# A minibinder against the Spo0A C-terminal domain

The starting design is an 86-residue helical minibinder that lies with its first and third helices against the target, a sporulation initiation factor Spo0A C-terminal domain-containing protein from Eubacteriales. All structures and changes in binding described here are computed, with no laboratory measurement behind them.

Target sequence: MEKSERIIRTIIGAEKANTHALALSVEVMADLLFRQKIPMDDIYVGSDVYPVVAKRSGKSLTAATRQIERTANLCLDALHSPLAKQYIGRTISARPTPRMLIIYLAFYVHFDKPFFEVIQEHPSLLF

Starting binder sequence: MTVEEVRERRDRFIVEFIRADPEESERLKAELVRFAQEVVADPRFRPVYKQLERVIRWIVRVFGEDDTDFVDSMNEIISRKERRQR

Backbone model:
Amino acid sequence: MEKSERIIRTIIGAEKANTHALALSVEVMADLLFRQKIPMDDIYVGSDVYPVVAKRSGKSLTAATRQIERTANLCLDALHSPLAKQYIGRTISARPTPRMLIIYLAFYVHFDKPFFEVIQEHPSLLF
Amino acid sequence: MTVEEVRERRDRFIVEFIRADPEESERLKAELVRFAQEVVADPRFRPVYKQLERVIRWIVRVFGEDDTDFVDSMNEIISRKERRQR
Repeated sequence: MEKSERIIRTIIGAEKANTHALALSVEVMADLLFRQKIPMDDIYVGSDVYPVVAKRSGKSLTAATRQIERTANLCLDALHSPLAKQYIGRTISARPTPRMLIIYLAFYVHFDKPFFEVIQEHPSLLF
Repeated sequence: MTVEEVRERRDRFIVEFIRADPEESERLKAELVRFAQEVVADPRFRPVYKQLERVIRWIVRVFGEDDTDFVDSMNEIISRKERRQR
């Protein structure tokens, strides 16, 4: 949890950024992917992630969703070439969705390696 | 080609696209189109169709979203697969 918030704050470049909702999303996603071993394509953030975050943070689903995606978009706006290589593993040509960002960060938090490095080593994690 | 060889080549495409520079990426797109066409045309590979489609969509999204010809080729392949399953 503290690791997820620190990484998000580092990417955004603002020490006072509201990171909690996105950080919970990353932890919930990592649990789905790596403990429960649910394939990436079978995870739906709107039903599998955001409601859990809303409950754990004491917010309505609508409020949690807006906060998560607002913070995700701040990360995406900040992910220029050096940061994208560091946290995702390559320069990004197509802008990721908030869902893909949460997945990328879940990989980084879990493996201490960027997503594209992990996938090169274990392509089967895409299924 | 066997089902396991299809799975191995699929995984190899993933690694190759991640490593590719722009020139290699163009070559890999052409190879993936041919590979996908061959796989979809052969009912022996039906067990891997869903996973192959997932990987193709991922590759298009990550490496080829702005490449209209590549996107159109992949959409056509998916449409042929759906017609065969009718």

On the binder's first helix, R10, D11, I14, V15, I18 and R19 line the target's stretch from F116 to F127. On its third helix, Q51 and V55 meet target F127, W58 covers target F115, F116 and L126, and V62 and F63 touch target F116 and R90, respectively. Binder R54 forms a salt bridge with target D42.

Each step applies swaps to the working design, the best so far, and is judged against it.

## Step 1. Positions 37 and 62

Swapping Q to R at position 37 and V to F at position 62 leaves predicted binding about level. Position 37, on the second helix, makes no lasting contact either way. The ring at 62 adds target M100 and Y104 to valine's contact with F116, while binder Q51 loses target F127. Neither swap is kept.

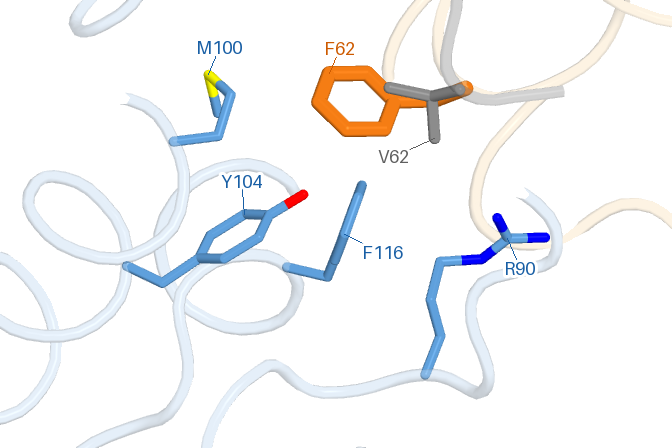
V to F at position 62 beside target R90, M100, Y104 and F116, with the old side chain gray, the new one orange and target residues blue. Only one of the repeated predictions is pictured each time, with dashes for its possible hydrogen bonds; the text counts only contacts that most of the models share.

## Step 2. Positions 14 and 54

I to V at position 14 and R to Y at position 54 bring a large predicted gain. Valine keeps target P123 and L126 but releases F127. Tyrosine trades the salt bridge for a hydrogen bond to target D42 and packs against P39, D41, D42 and F127. A ring with a polar tip plausibly suits this boundary between acidic and hydrophobic surface, though the swaps share the credit. Both enter the working design.

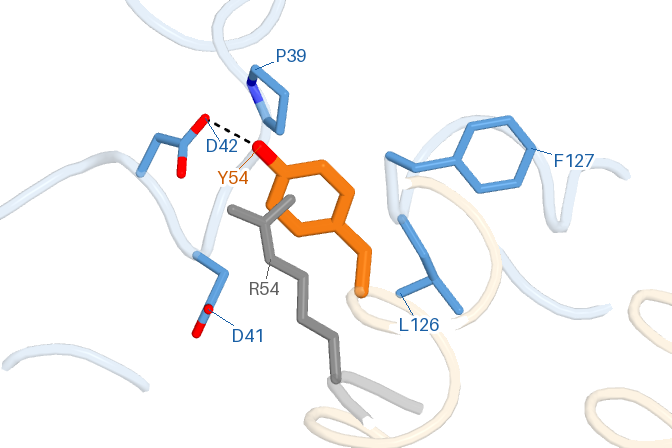
R to Y at position 54, with target P39, D41, D42, L126 and F127.

## Step 3. Positions 15 and 61

With V to N at position 15 and R to Y at position 61, the modelled interface deteriorates sharply, and no reliable binding arrangement emerges. Valine had rested on target Q120, while arginine paired with target D41 and touched M100, despite the like charge of nearby R99. Losing either the nonpolar contact or the salt bridge could matter. Both swaps are dropped.

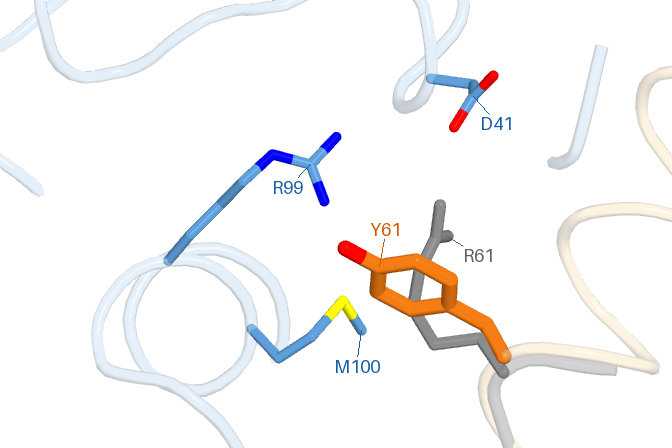
R to Y at position 61, laid onto the earlier design's pose, with target D41, R99 and M100.

## Step 4. Positions 8 and 62

The variant with E to R at position 8 and V to F at position 62 outperforms the working design in silico. Position 8 has no steady partner before or after. Phenylalanine extends from target F116 to M100, Y104 and F115, a hydrophobic patch suited to a ring, and binder I18 gains a backbone hydrogen bond to target R90. Since the same swap at 62 gave no gain in step 1, its value may depend on context. Both swaps are kept.

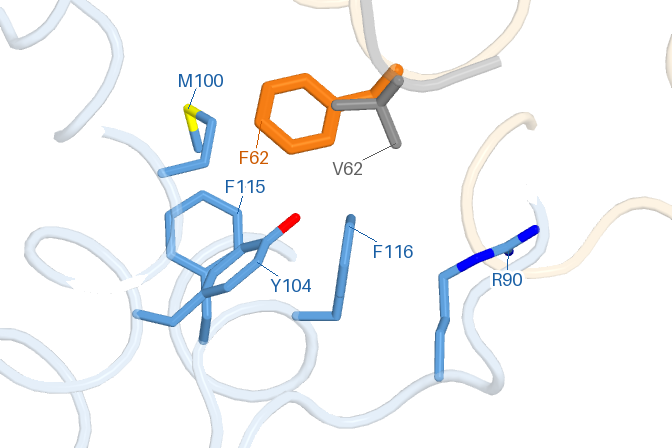
V to F at position 62, with target R90, M100, Y104, F115 and F116.

## Step 5. Positions 14, 15 and 19

V to L at position 14, V to Q at position 15 and R to Q at position 19 cause a large predicted loss. The model cannot place this binder with confidence. The old residues met target P123, L126 and Q120, so longer side chains at 14 and 15 may crowd closely apposed helices. The working design stands.

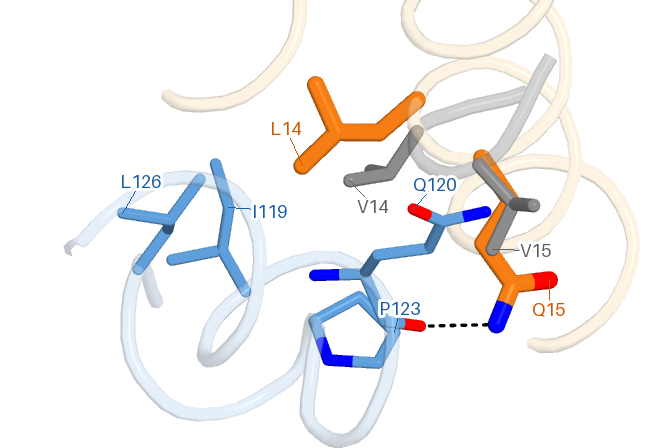
V to L at position 14 and V to Q at position 15, with target I119, Q120, P123 and L126.

## Step 6. Positions 47, 58 and 84

After P to E at position 47, W to F at position 58 and R to Q at position 84, the design is expected to be a stronger binder. Only position 58 steadily touches the target, and phenylalanine retains all of tryptophan's partners there: F115, F116, I119 and L126. The smaller ring may fit more easily, or removing proline may steady the third helix; the contacts do not decide. All three swaps carry forward.

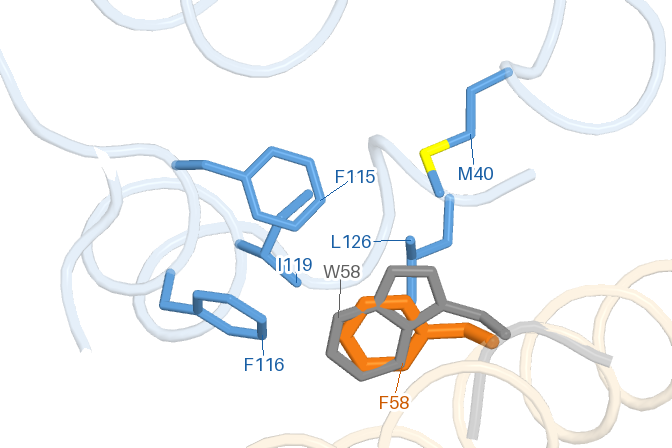
W to F at position 58, with target M40, F115, F116, I119 and L126.

## Step 7. Positions 19 and 51

R to S at position 19 and Q to M at position 51 make the variant underperform badly in silico. Arginine had lain against target Q120 and glutamine against target F127, and their replacements only graze those partners. Serine is probably too short, while methionine's greater hydrophobicity brings no closer packing. Neither is adopted.

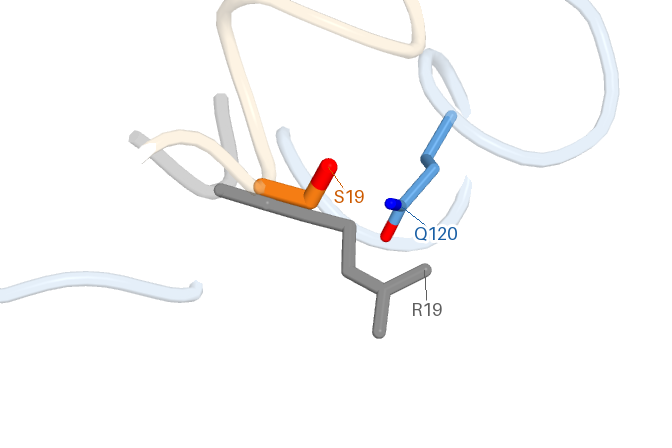
R to S at position 19, with target Q120.

## Step 8. Positions 58 and 61

Changing F to H at position 58 and R to K at position 61 yields a steep predicted loss. Histidine hydrogen-bonds to target D41 and the L126 backbone but abandons F115, F116 and I119. Lysine loses the salt bridge to target D41 yet remains near the positive R99. The new polar bonds apparently cannot repay these losses, and the pair is discarded.

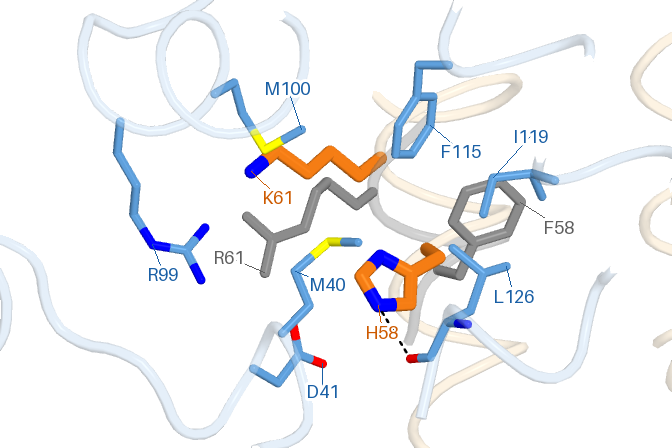
F to H at position 58 and R to K at position 61, with target M40, D41, R99, M100, F115, I119 and L126.

## Step 9. Positions 63 and 81

The swaps are F to I at position 63 and K to G at position 81, and the modelled interface improves. Phenylalanine had only brushed target R90 and F116, whereas isoleucine settles against R90, perhaps along the nonpolar part of its side chain. Position 81, on the fourth helix, has no steady contact. Binder D11 also gains target S124, and binder V15 gains target P123. Both swaps join the working design.

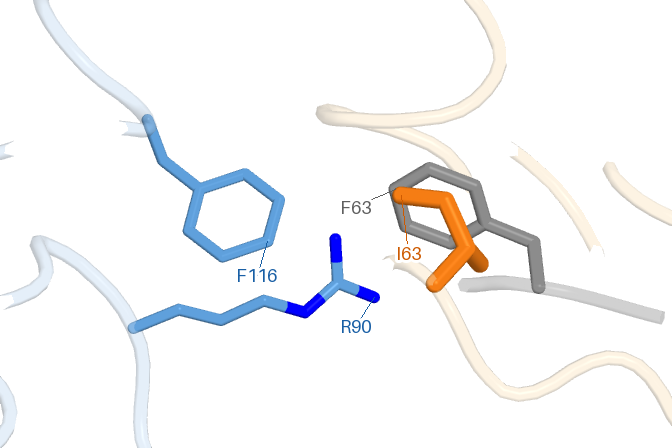
F to I at position 63, with target R90 and F116.

## Step 10. Positions 54 and 62

Y to F at position 54 and F to A at position 62 give a predicted loss. Without its hydroxyl, the ring at 54 leaves target P39 and D42, hydrogen bond included, and shifts toward M40 and L126. Alanine scarcely reaches the patch around target M100, Y104 and F116. Either change could contribute, and neither is retained.

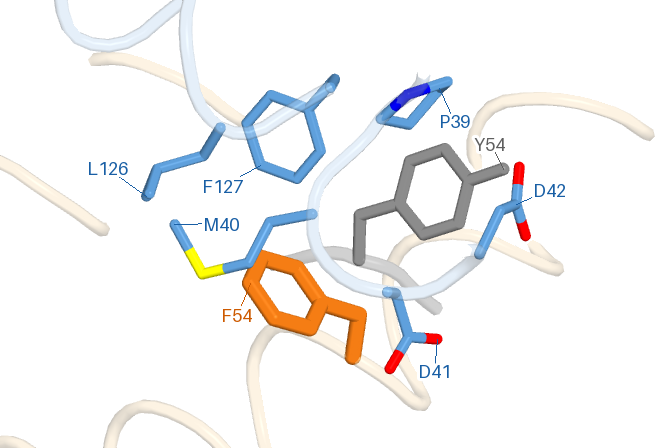
Y to F at position 54, with target P39, M40, D41, D42, L126 and F127.

## Step 11. Positions 51, 55 and 58

With Q to N at position 51, V to L at position 55 and F to V at position 58, a weaker binder is expected. Leucine preserves the contact with target F127, but the shorter asparagine hardly reaches it. Valine at 58 keeps target L126 and loses F115, F116 and I119, suggesting that this site needs bulk as well as hydrophobicity. The swaps are set aside.

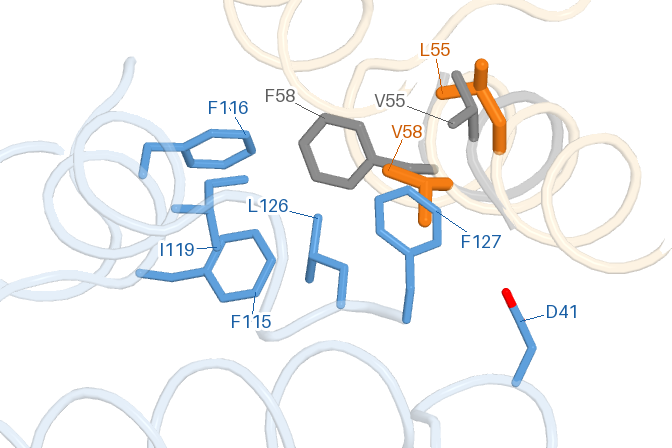
F to V at position 58 and V to L at position 55, with target D41, F115, F116, I119, L126 and F127.

## Step 12. Positions 19 and 55

R to E at position 19 and V to S at position 55 underperform in silico. Glutamate still packs against target Q120 and adds a hydrogen bond, but serine makes only glancing contact with target F127, a ring better matched by valine. The binder's first helix also loses contacts at 11, 15 and 18. The working design is unchanged.

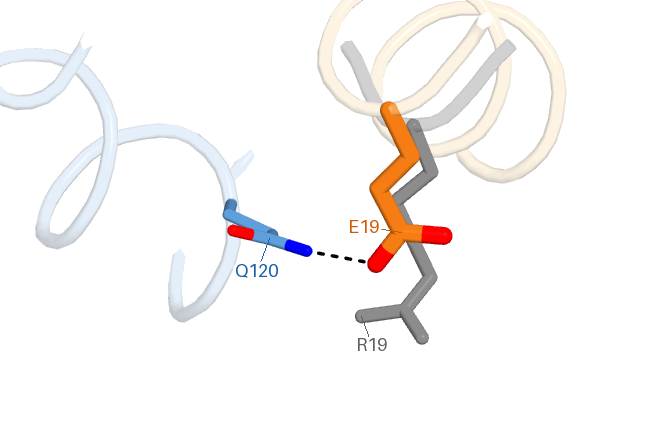
R to E at position 19, with target Q120.

## Step 13. Positions 17 and 54

The modelled interface deteriorates with F to W at position 17 and Y to W at position 54. Position 17 loses its faint touch on target R90. Tryptophan at 54 bonds to the target's L126 backbone but leaves P39 and D42, and binder R57 takes over the salt bridge to target D41 from R61. The larger ring seems unable to fill tyrosine's role, and both swaps are dropped.

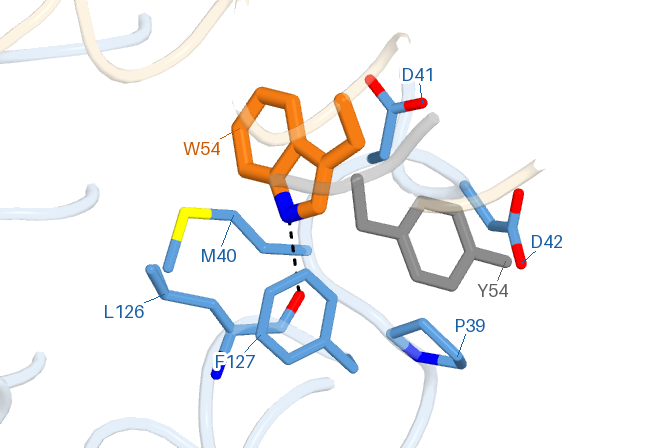
Y to W at position 54, with target P39, M40, D41, D42, L126 and F127.

## Step 14. Positions 11 and 62

D to Y at position 11 and F to Y at position 62 produce a large predicted loss, with no dependable pose. Aspartate had sat against target P123 and S124, where a ring may be too bulky. Phenylalanine had nestled among target M40, M100, I103, Y104, F115 and F116, where burying a hydroxyl could be costly. Neither tyrosine is kept.

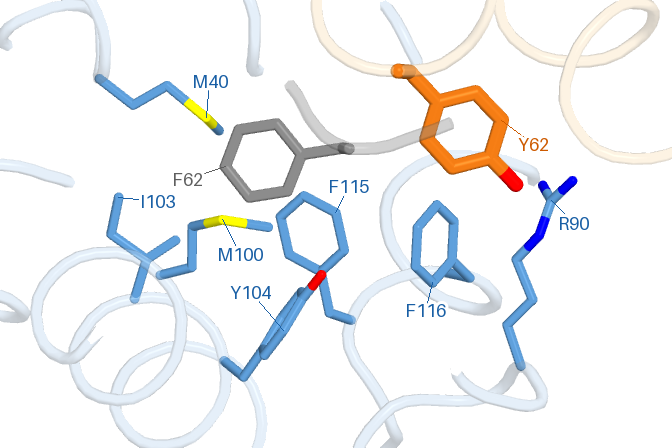
F to Y at position 62, laid onto the earlier design's pose, with target M40, R90, M100, I103, Y104, F115 and F116.

## Step 15. Positions 17, 57 and 58

Swapping F to K at position 17, R to D at position 57 and F to D at position 58 is expected to make a far weaker binder. Its placement becomes uncertain. In the earlier arrangement, aspartate at 57 would face the like charge of target D41, and aspartate at 58 would bring charge into a hydrophobic site. Position 17 had been marginal. All three are rejected.

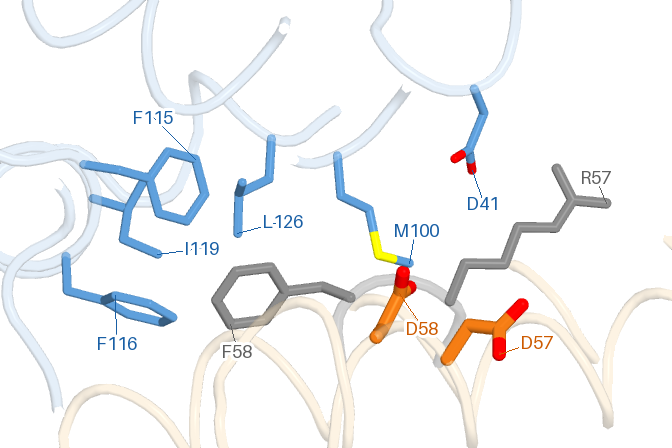
F to D at position 58 and R to D at position 57, with target D41, M100, F115, F116, I119 and L126.

## Step 16. Positions 14 and 18

V to A at position 14 and I to D at position 18 underperform severely in silico, leaving no trustworthy pose. Valine had covered target P123, L126 and F127, and isoleucine target F116, I119 and Q120. Shrinking one and charging the other probably strips the first helix of its hydrophobic footing. Neither carries forward.

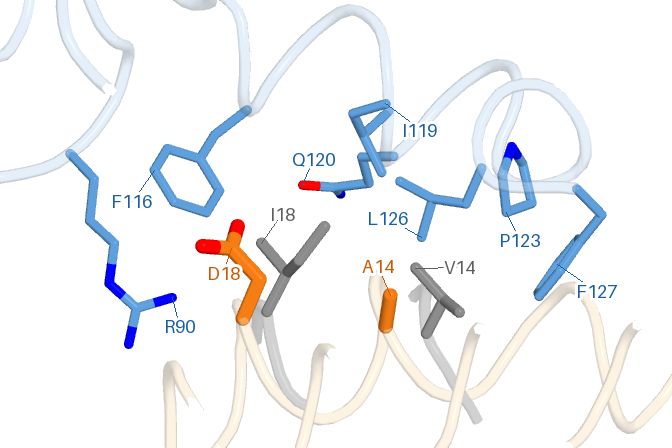
I to D at position 18 and V to A at position 14, laid onto the earlier design's pose, with target R90, F116, I119, Q120, P123, L126 and F127.

## Step 17. Positions 10, 11 and 50

A large predicted loss follows R to K at position 10, D to L at position 11 and K to F at position 50. Lysine at 10 barely meets target F127, perhaps because it lacks arginine's flat end. Leucine keeps target P123 but exchanges S124 for F127, and position 50 loses its slight contact with target D42. The working design stays.

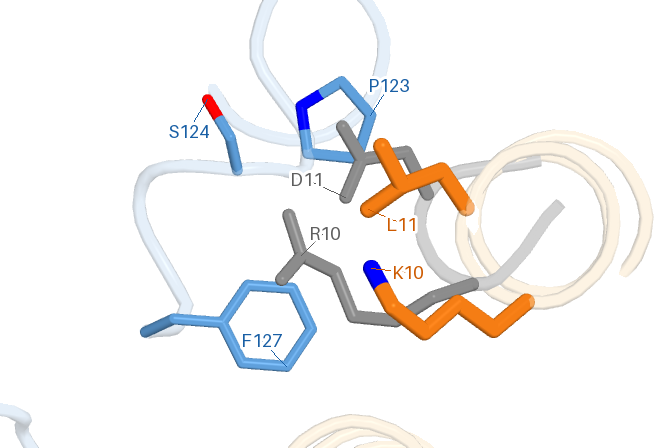
D to L at position 11 and R to K at position 10, with target P123, S124 and F127.

## Step 18. Positions 57, 62 and 63

R to K at position 57, F to A at position 62 and I to L at position 63 leave the modelled interface about as good as before. Lysine still rests on target D41. Alanine retains only target F116, which leucine now touches alongside R90. Leucine may compensate, or the ring at 62 may matter less than its broad contacts suggest. The swaps are not adopted.

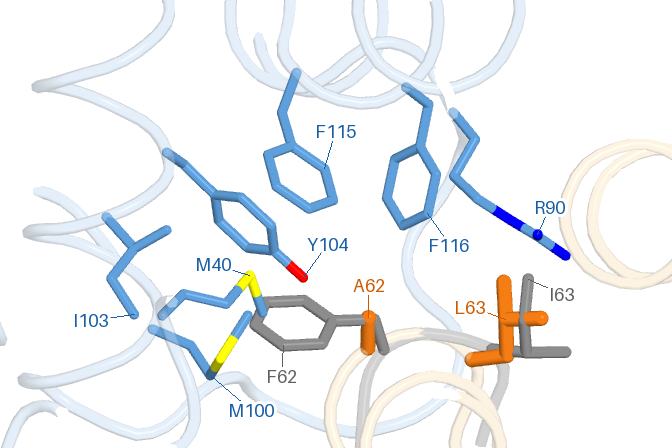
F to A at position 62 and I to L at position 63, with target M40, R90, M100, I103, Y104, F115 and F116.

## Step 19. Positions 11, 17 and 54

With D to N at position 11, F to Y at position 17 and Y to L at position 54, the design is expected to bind much more weakly. Asparagine keeps target P123 and hydrogen-bonds to S124, while position 17 loses its weak contact with target R90. Leucine holds target D41 and F127 but gives up P39 and D42, a plausible source of the loss. None is kept.

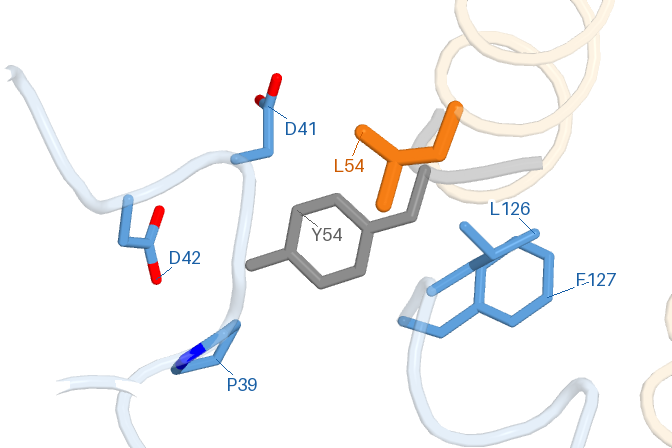
Y to L at position 54, with target P39, D41, D42, L126 and F127.

## The final design

The best design is the one from step 9, which combines the swaps of steps 2, 4, 6 and 9. It far outperforms the start in silico and has a confidently modelled interface.

Final binder sequence: MTVEEVRRRRDRFVVEFIRADPEESERLKAELVRFAQEVVADPRFREVYKQLEYVIRFIVRFIGEDDTDFVDSMNEIISRGERQQR

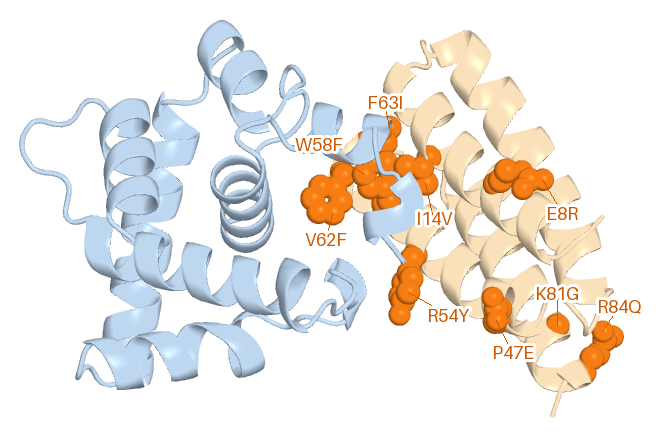
The final complex, with the target pale blue, the binder pale orange and side chains that differ from the start as orange spheres.

## What the target wants

The predictions favor a hydrophobic core supplied by two helices, though swaps made in groups leave each residue's share uncertain. On the binder's first helix, V14, V15 and I18 provide branched nonpolar side chains for the target's stretch from F116 to F127. They are flanked by R10 on target F127, the small D11 on target P123 and S124, and the long R19 on target Q120.

On the third helix, the favored residue at 54 is tyrosine, which spans target P39 to F127 and hydrogen-bonds to D42; every variant replacing it loses that bond and fares worse. Position 58 favors phenylalanine against target F115, F116, I119 and L126. Binder Q51 and V55 cover target F127, and R57 and R61 suit the acidic target D41. Phenylalanine at 62 fills the patch around target M100 and Y104 but appears dispensable when combined with L63 and K57, while an aliphatic residue at 63 suits target R90.

The models argue against charged or polar side chains at 15, 18, 55 and 58, against shrinking 14 to alanine or 58 to valine, and against bulky residues at 11. In these predictions, extra hydrogen bonds do not rescue designs that give up hydrophobic packing.